A nanobody against the ribosomal silencing factor RsfS

The surface this nanobody covers on RsfS, a ribosomal silencing factor from an unclassified Candidatus Omnitrophota bacterium, combines strand residues, a helical stretch and nearby loops. It is rich in aromatic and aliphatic side chains, with a few charged ones among them. All structures here are modelled, and every verdict on binding is a prediction drawn from those models, not a measurement.

Target sequence: MQPKRIALLSRDAALDKKAENPVILDVGKLTSVARYFVITHGNSDRHVKAIAENIIDTAKSKHLKVYHREGLEDGRWVLLDLGNVLVHVFYRETRDFYGLERLWGDAKKV

Starting nanobody: QVQLVESGGGLVQPGRSLRLSCAASGYTGTFLLMAWYRQAPGKQRELVASIYIDGGTEYADSVKGRFTISRDNGKNTVYLQMNSLKPEDTAVYYCNVGPPPYWGQGTQVTVSS

This is the structural model for those sequences.
């Protein structure tokens, strides 16, 4: 599956669990780590976990590999590594605090 | 168990330099984002500088041109080179890494004659 489709699938899976303000950043010109970042937030640690778990389950149902996952137990900043797509699910207050969108402010939005 | 240890703080005269280090132990991966924050008495903790795994950086306006963040991914260590220090740079400096987020206990930097 192409990286852009993986990013869109991840966004849609997040929205299915009511994730807020999802953004897809095309970072391929800015970093070699991934082609796309998907960034969103939930309003509680349980909501963040539910969003992240639905993204994992949706990826598995499409036979996509989840290469790595971090921060799921804490529910404040979850990273899901889907290869060319990195998904960041934040607790609401931590999204602006860590500032990934400011760091990558030059990235094209999809 | 992840542990962050800051070092390099101290008392210095205005115009001098310090180099802060923060080493992470107990983590087998490489952190996506490493950063320095500071907190002066009576103020909120603020971002000083951040550095992404591939070297992308962001700086607070008050430190641009004077401070340089760098990282050694092989050692899970982040550095802050602080040049041309001013009294307003006096604060406790905290390292932060993530995801998942971890915080150091802080190192005092005091700039005073």
């Amino acid at each position: 599956m192409q990286p852009k489709r993986i990013a869109l699938l991840s966004r849609d899976a997040a929205l299915d669990k009511k994730a807020e303000n999802p953004v897809i950043l095309d970072v391929g010109k800015l970093t070699s780590v991934a082609r796309y970042f998907v960034i969103t937030h939930g309003n509680s640690d349980r909501h963040v976990k539910a969003i992240a778990e639905n993204i994992i389950d949706t990826a598995k149902s499409k036979h996509l590999k989840v290469y790595h996952r971090e921060g799921l137990e804490d529910g404040r900043w979850v990273l899901l590594d889907l290869g060319n797509v990195l998904v960041h699910v934040f607790y609401r207050e931590t999204r602006d605090f860590y500032g990934l969108e400011r760091l990558w402010g030059d990235a094209k939005k999809v | 168990q992840v542990q962050l240890v800051e070092s390099g703080g101290g008392l210095v005269q205005p115009g001098r330099s310090l180099r802060l280090s923060c080493a992470a132990s107990g983590y087998t991966g490489t952190f996506l984002l490493m950063a320095w924050y500071r907190q002066a008495p009576g103020k909120q903790r603020e971002l000083v500088a951040s550095i992404y795994i591939d070297g992308g950086t962001e700086y607070a306006d008050s430190v641009k041109g004077r401070f340089t963040i760098s990282r050694d991914n092989g050692k899970n260590t982040v550095y802050l080179q602080m040049n041309s220090l001013k009294p307003e740079d006096t604060a406790v400096y905290y390292c932060n890494v993530g995801p998942p987020p971890y915080w150091g206990q802080g190192t005092q930097v005091t700039v005073s004659s």

Numbering runs sequentially along each chain, with no antibody scheme. At the outset, the binder's CDR2 meets target Thr31, Phe37, Arg102, Leu103 and Trp104. Its CDR3 prolines lie against target Gly71, Trp77, Leu79 and Tyr98, CDR1 reaches target Glu70 and Trp77, and the framework rests on target Phe97. Each step makes a change in the binder and is compared with the parent sequence, the best design up to that point.

What does p.Tyr52Asn do in CDR2? Predicted affinity rises sharply, and the change is carried forward. Tyrosine packs against target Phe37, Leu103 and Trp104. Asparagine gives up Phe37, keeps the others and hydrogen-bonds to the Leu103 backbone. Elsewhere, binder Leu33 gains target Leu103 and binder Ile53 gains target Val33, while binder Tyr27 loses its hydrogen bond to target Glu70. The small amide probably both satisfies an exposed backbone group and lets its neighbors settle closer.

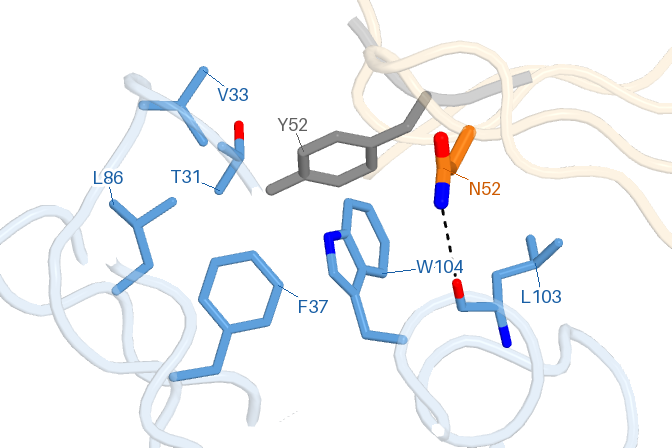
The binder's p.Tyr52Asn near target Phe37, Leu103 and Trp104, with the old side chain gray, the new one orange and target residues blue. Dashes in these pictures mark polar contacts in a single prediction; the discussion ignores those that don't recur across predictions.

How does p.Gly56Arg fare in the same loop? The modelled interface improves, and arginine joins the parent sequence. Glycine only grazes target Leu103, whereas arginine forms a salt bridge with Asp106 in a target loop. Binder Leu33 also picks up target Trp104. A long, positive side chain seems well suited to reaching this acidic residue.

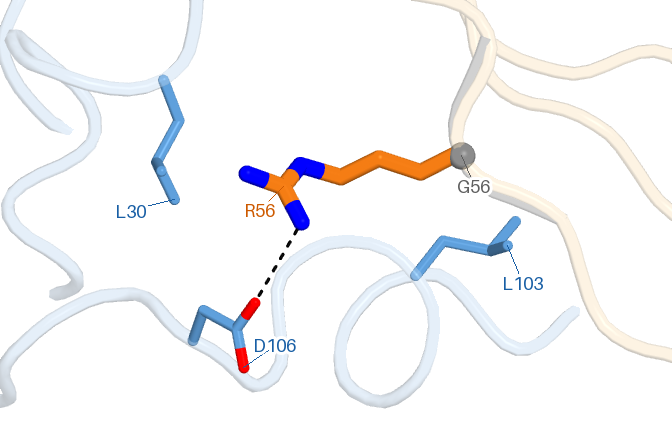
The binder's p.Gly56Arg with target Leu30, Leu103 and Asp106.

What follows from p.Pro101Ser in CDR3? It is disfavored by the calculation, so proline stays. Proline packs against target Trp77 and Tyr98. Serine keeps Tyr98 and adds a hydrogen bond to it, but loses Trp77, and binder Pro100 slips away from target Gly71. The new bond apparently cannot repay the lost packing and loop stiffness.

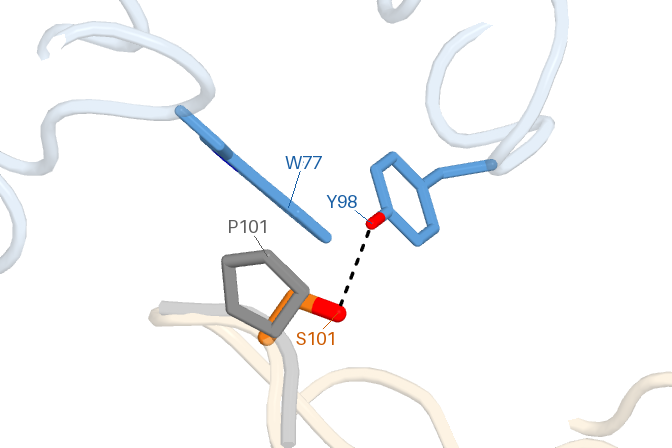
The binder's p.Pro101Ser with target Trp77 and Tyr98.

And p.Pro100Asn, one position earlier? Predicted affinity falls steeply, and the parent sequence stands. Proline lies against target Glu70 and Gly71, but the asparagine variant has no reliable pose from which to read contacts. Proline restricts the backbone, so its removal may loosen CDR3.

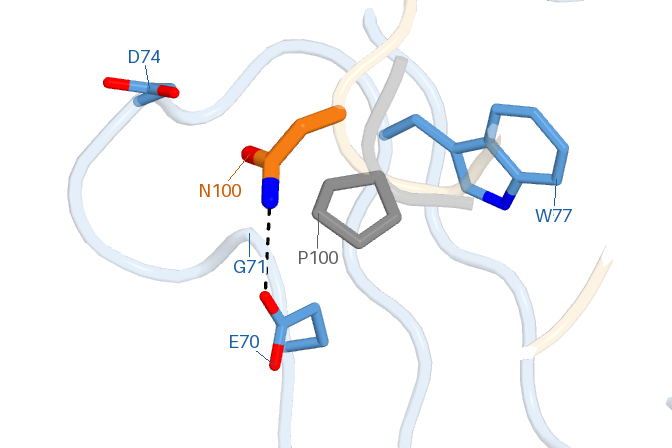
The binder's p.Pro100Asn near target Glu70, Gly71 and Trp77.

Does p.Arg56Lys make a difference? Predicted affinity is essentially unchanged, and arginine is retained. Lysine preserves the salt bridge to target Asp106 and adds packing on target Leu103. This suggests that a positive charge on a long side chain matters more here than the particular group carrying it.

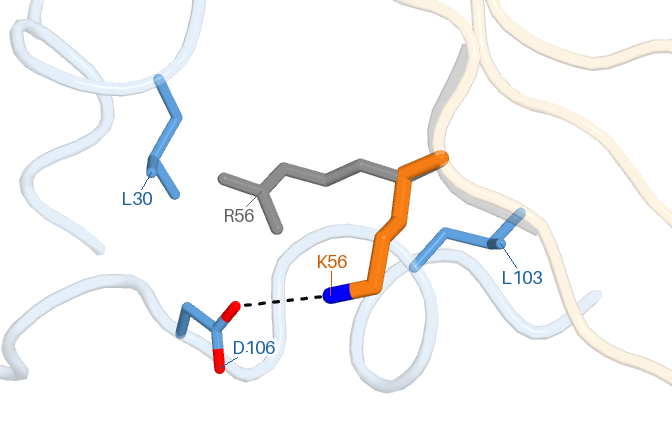
The binder's p.Arg56Lys with target Leu30, Leu103 and Asp106.

What happens with p.Pro99Phe in CDR3? The modelled interface deteriorates badly, and the change is dropped. Proline sits on the target's strand residues Trp77 and Leu79. Phenylalanine might seem a natural partner for them, yet the variant cannot be placed with confidence. Extra bulk or an altered loop shape could be responsible.

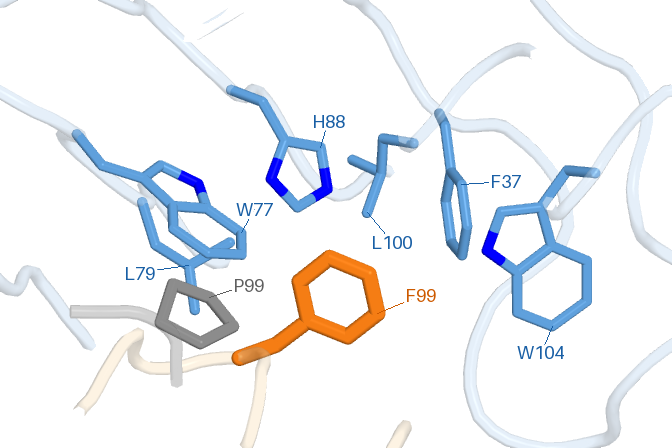
The binder's p.Pro99Phe near target Trp77, Leu79 and His88.

How is p.Leu32Tyr received in CDR1? The calculation strongly disfavors it, and leucine remains. Leucine contacts target Val33. Tyrosine keeps that contact and extends to target Leu86, but binder Leu33 loses target Trp104. The larger ring may gain its own contact at the price of displacing a neighbor.

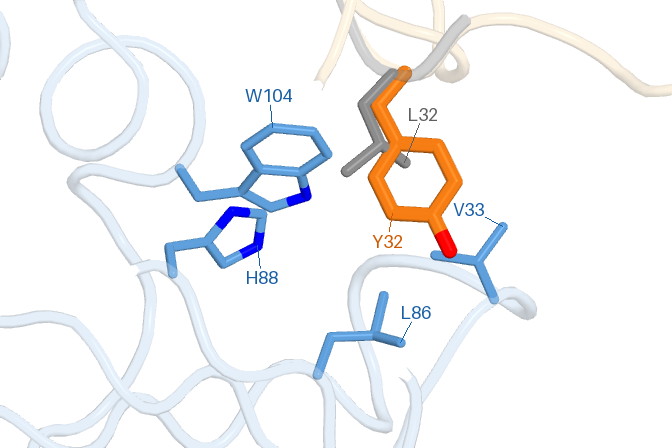
The binder's p.Leu32Tyr with target Val33, Leu86, His88 and Trp104.

What comes of p.Pro99Asp? There is a large fall in predicted affinity, so the parent sequence is kept. Proline's packing on target Trp77 and Leu79 gives way to a model too uncertain to interpret. A carboxylate is generally costly to bury against such nonpolar side chains, which could compound the loss of the proline ring.

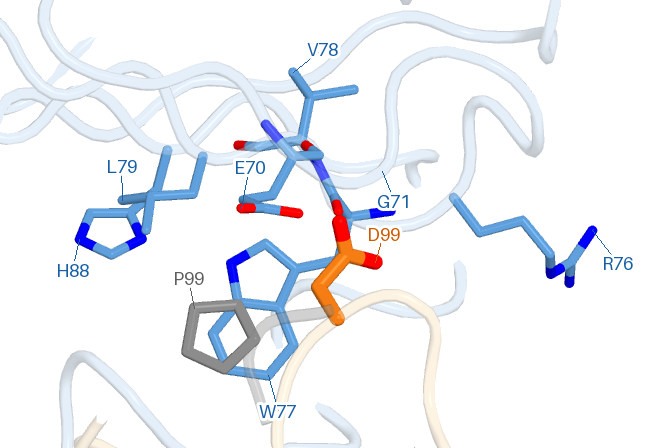
The binder's p.Pro99Asp, laid onto the parent's pose, near target Glu70, Trp77 and Leu79.

Where does p.Pro99Met lead? It too is heavily disfavored by the calculation and is set aside. Methionine is nonpolar and flexible, yet no trustworthy arrangement replaces proline's contacts with target Trp77 and Leu79. With aromatic, acidic and flexible replacements all faring alike, the likeliest requirement is proline's own compact shape and constrained backbone.

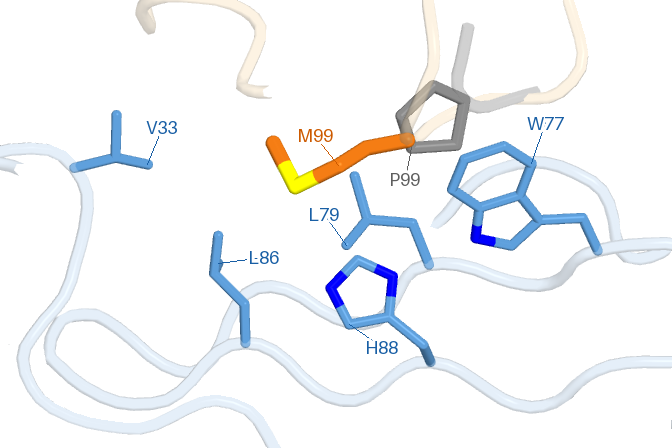
The binder's p.Pro99Met near target Trp77, Leu79 and Leu86.

What is the effect of p.Leu33Ile in CDR1? Predicted affinity rises, and isoleucine enters the parent sequence. Leucine packs against target Trp77 and the helical residues Leu100, Leu103 and Trp104. Isoleucine keeps only the helical partners, so the contacts alone do not explain the gain. Branching nearer the backbone may fit this hydrophobic patch better or steady the binder locally.

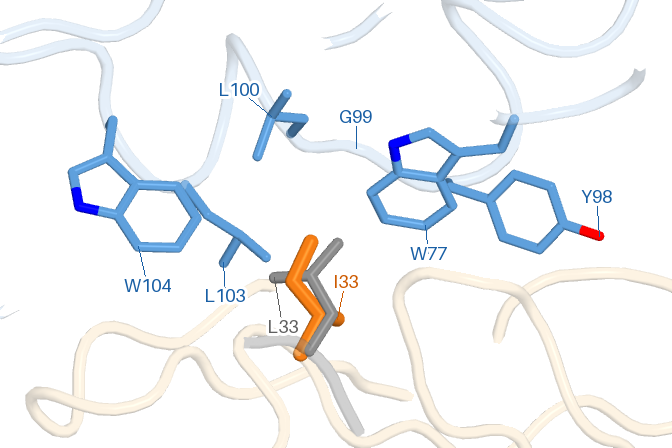
The binder's p.Leu33Ile with target Trp77, Leu100, Leu103 and Trp104.

How about p.Leu32Val next door? The modelled interface deteriorates markedly, and leucine is kept. In the current parent, leucine lightly brushes target Val33, Phe37, Leu86, His88 and Trp104, while valine packs on Trp104 alone. Since both the smaller valine and the larger tyrosine are disfavored, leucine's size and shape seem to matter despite its light touch.

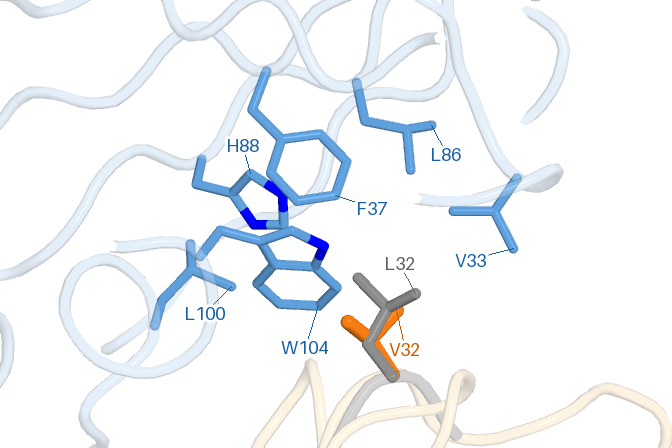
The binder's p.Leu32Val with target Val33, Phe37, Leu86, His88 and Trp104.

What does p.Asn52Phe bring to CDR2? Predicted affinity falls a long way, so asparagine stays. Phenylalanine keeps target Leu103 and Trp104 and adds target Val33 and Phe37, but cannot make asparagine's hydrogen bond to the Leu103 backbone. Binder Arg56 now bonds to that backbone and packs on Leu103, and binder Asp54 shifts its packing from target Thr31 to Val33. Binder Ile33 loses target Leu103 and Trp104, suggesting that the ring crowds it off the helix.

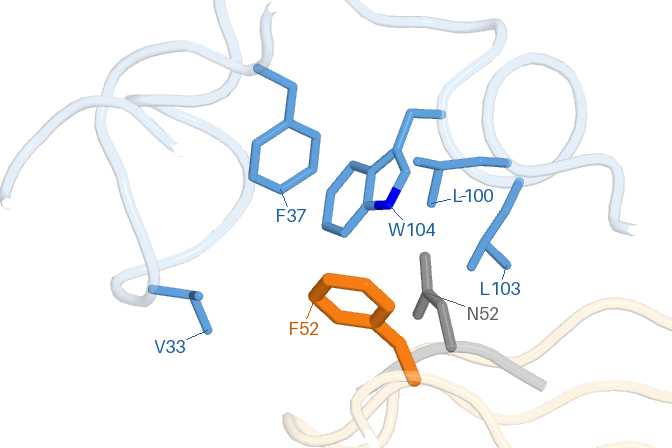
The binder's p.Asn52Phe with target Val33, Phe37, Leu103 and Trp104.

How does the calculation treat p.Pro100Lys? The change is strongly disfavored and is not adopted. Proline packs on target Glu70 and Gly71, and lysine could in principle pair with the glutamate, but no dependable pose emerges. As with asparagine here, losing proline's hold on the loop is a plausible cause.

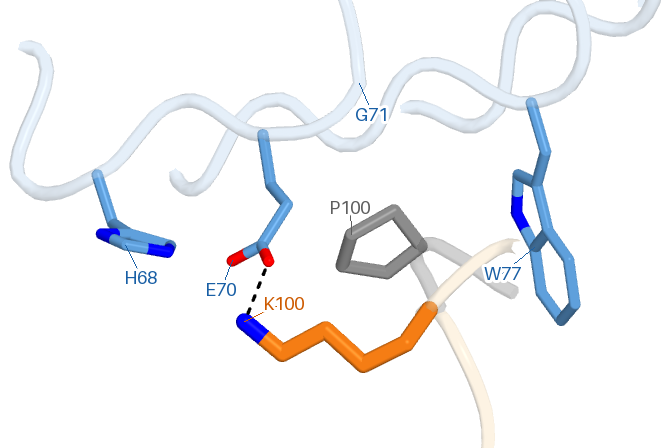
The binder's p.Pro100Lys near target His68, Glu70, Gly71 and Trp77.

What results from p.Pro101Met? The modelled interface deteriorates greatly, leaving the parent sequence in place. Proline touches both Trp77 and Tyr98 of the target, whereas methionine keeps Tyr98 and trades Trp77 for target Arg76. Serine loses Trp77 as well, which points to the value of a compact ring lying against both aromatics.

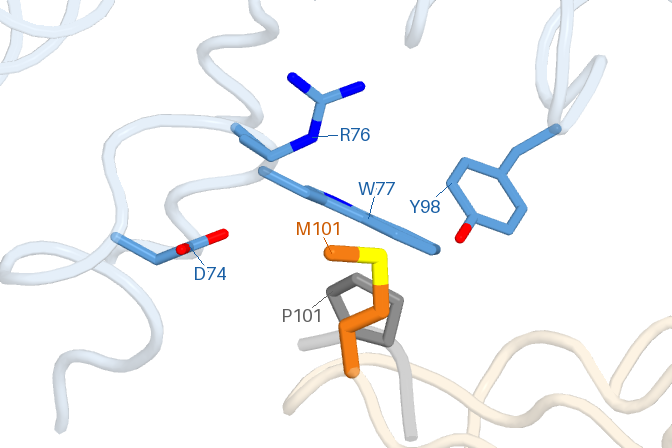
The binder's p.Pro101Met with target Arg76, Trp77 and Tyr98.

What about p.Asn96Gly, at the base of CDR3? Predicted affinity falls, and the change is discarded. Asparagine packs against target Tyr98, while glycine makes no lasting contact with the target. Removing the side chain probably costs that packing and may also make the base of the loop more mobile.

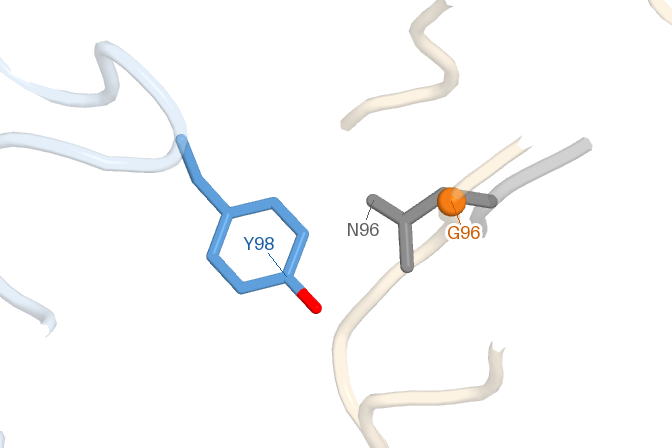
The binder's p.Asn96Gly with target Tyr98.

And p.Asn96Tyr at the same position? The calculation disfavors it by a wide margin, so asparagine is retained. Both side chains pack on target Tyr98, and the contacts therefore offer no explanation. Taken with glycine, the result hints that this site prefers a side chain of modest size.

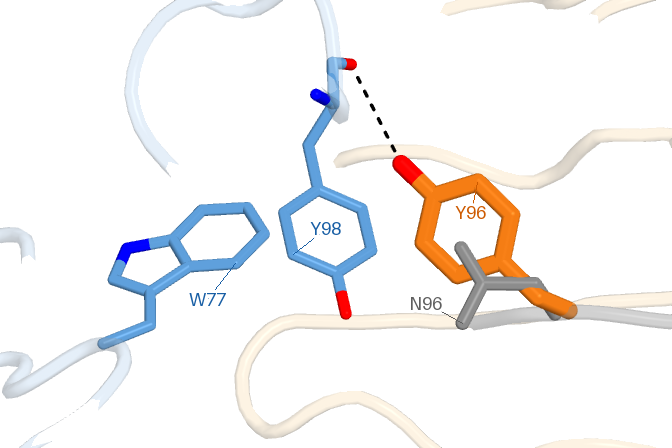
The binder's p.Asn96Tyr with target Trp77 and Tyr98.

What becomes of p.Pro101Trp? Predicted affinity falls sharply, and proline remains. Where proline lies against target Trp77 and Tyr98, the tryptophan variant yields no convincing placement. Small, flexible and aromatic replacements are all disfavored here, consistent with a need for proline's geometry.

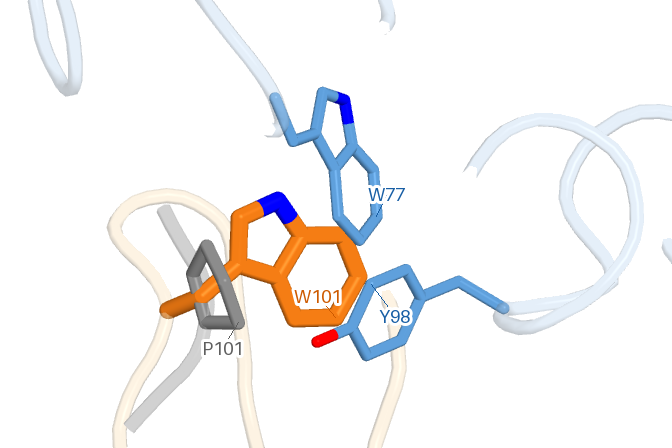
The binder's p.Pro101Trp, laid onto the parent's pose, with target Trp77 and Tyr98.

What does p.Asn52Tyr do, restoring the starting residue in the current parent? The modelled interface deteriorates severely, and asparagine is kept. Tyrosine packs on target Phe37, Leu100, Leu103 and Trp104 but lacks the hydrogen bond to the Leu103 backbone. Binder Arg56 takes up that bond and packs on target Leu103 and Trp104, while binder Ile33 loses target Leu100, Leu103 and Trp104. As with phenylalanine, a ring here appears to compete with binder residue 33 for the helix.

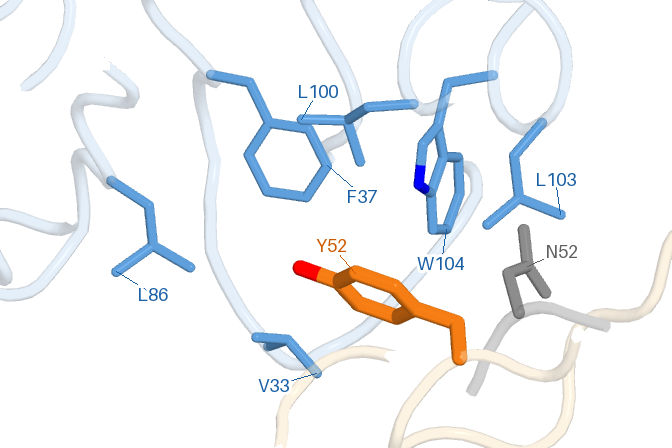
The binder's p.Asn52Tyr with target Phe37, Leu100, Leu103 and Trp104.

The best design overall carries p.Leu33Ile/p.Tyr52Asn/p.Gly56Arg. Its predicted affinity is far above that of the start, and its interface is modelled with confidence.

Final nanobody: QVQLVESGGGLVQPGRSLRLSCAASGYTGTFLIMAWYRQAPGKQRELVASINIDGRTEYADSVKGRFTISRDNGKNTVYLQMNSLKPEDTAVYYCNVGPPPYWGQGTQVTVSS

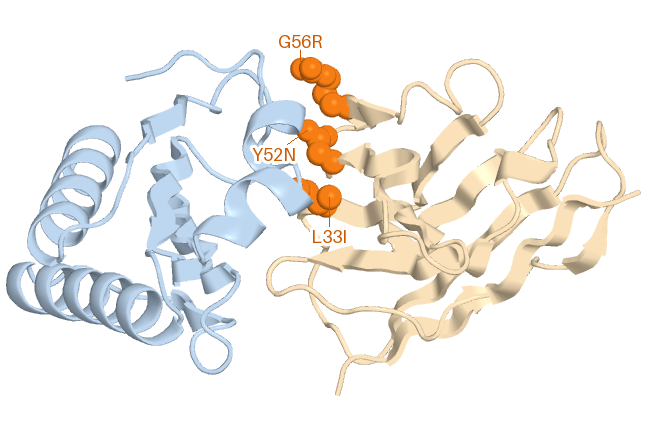
The whole final complex, with the target pale blue, the binder pale orange and side chains that differ from the start as orange spheres.

So what does this target want from a binder? At the target's helical patch of Leu100, Leu103 and Trp104, the predictions favor isoleucine at binder position 33 and a small amide at 52 that can hydrogen-bond to the Leu103 backbone. They also favor leucine at binder position 32 and a long, positive side chain at 56, with arginine and lysine about equal. The salt bridge from that position to target Asp106 is less certain, as it is not among the contacts seen in the final model.

Across target Glu70, Gly71, Trp77, Leu79 and Tyr98, the predictions favor keeping binder Pro99, Pro100 and Pro101, with Asn96 also against target Tyr98. Other contacts complete the modelled interface, though their positions go untested: binder Tyr37 and Trp103 on target Phe97, binder Ile53 on target Val33, binder Asp54 hydrogen-bonded to target Thr31, and binder Glu58 in a salt bridge with target Arg102.

The predictions argue against aromatic rings at binder positions 32, 52 and 96, against trimming 32 or 96, and against every replacement tried for the CDR3 prolines. On this surface they favor side chains that fit alongside their neighbors over those that simply touch more of the target.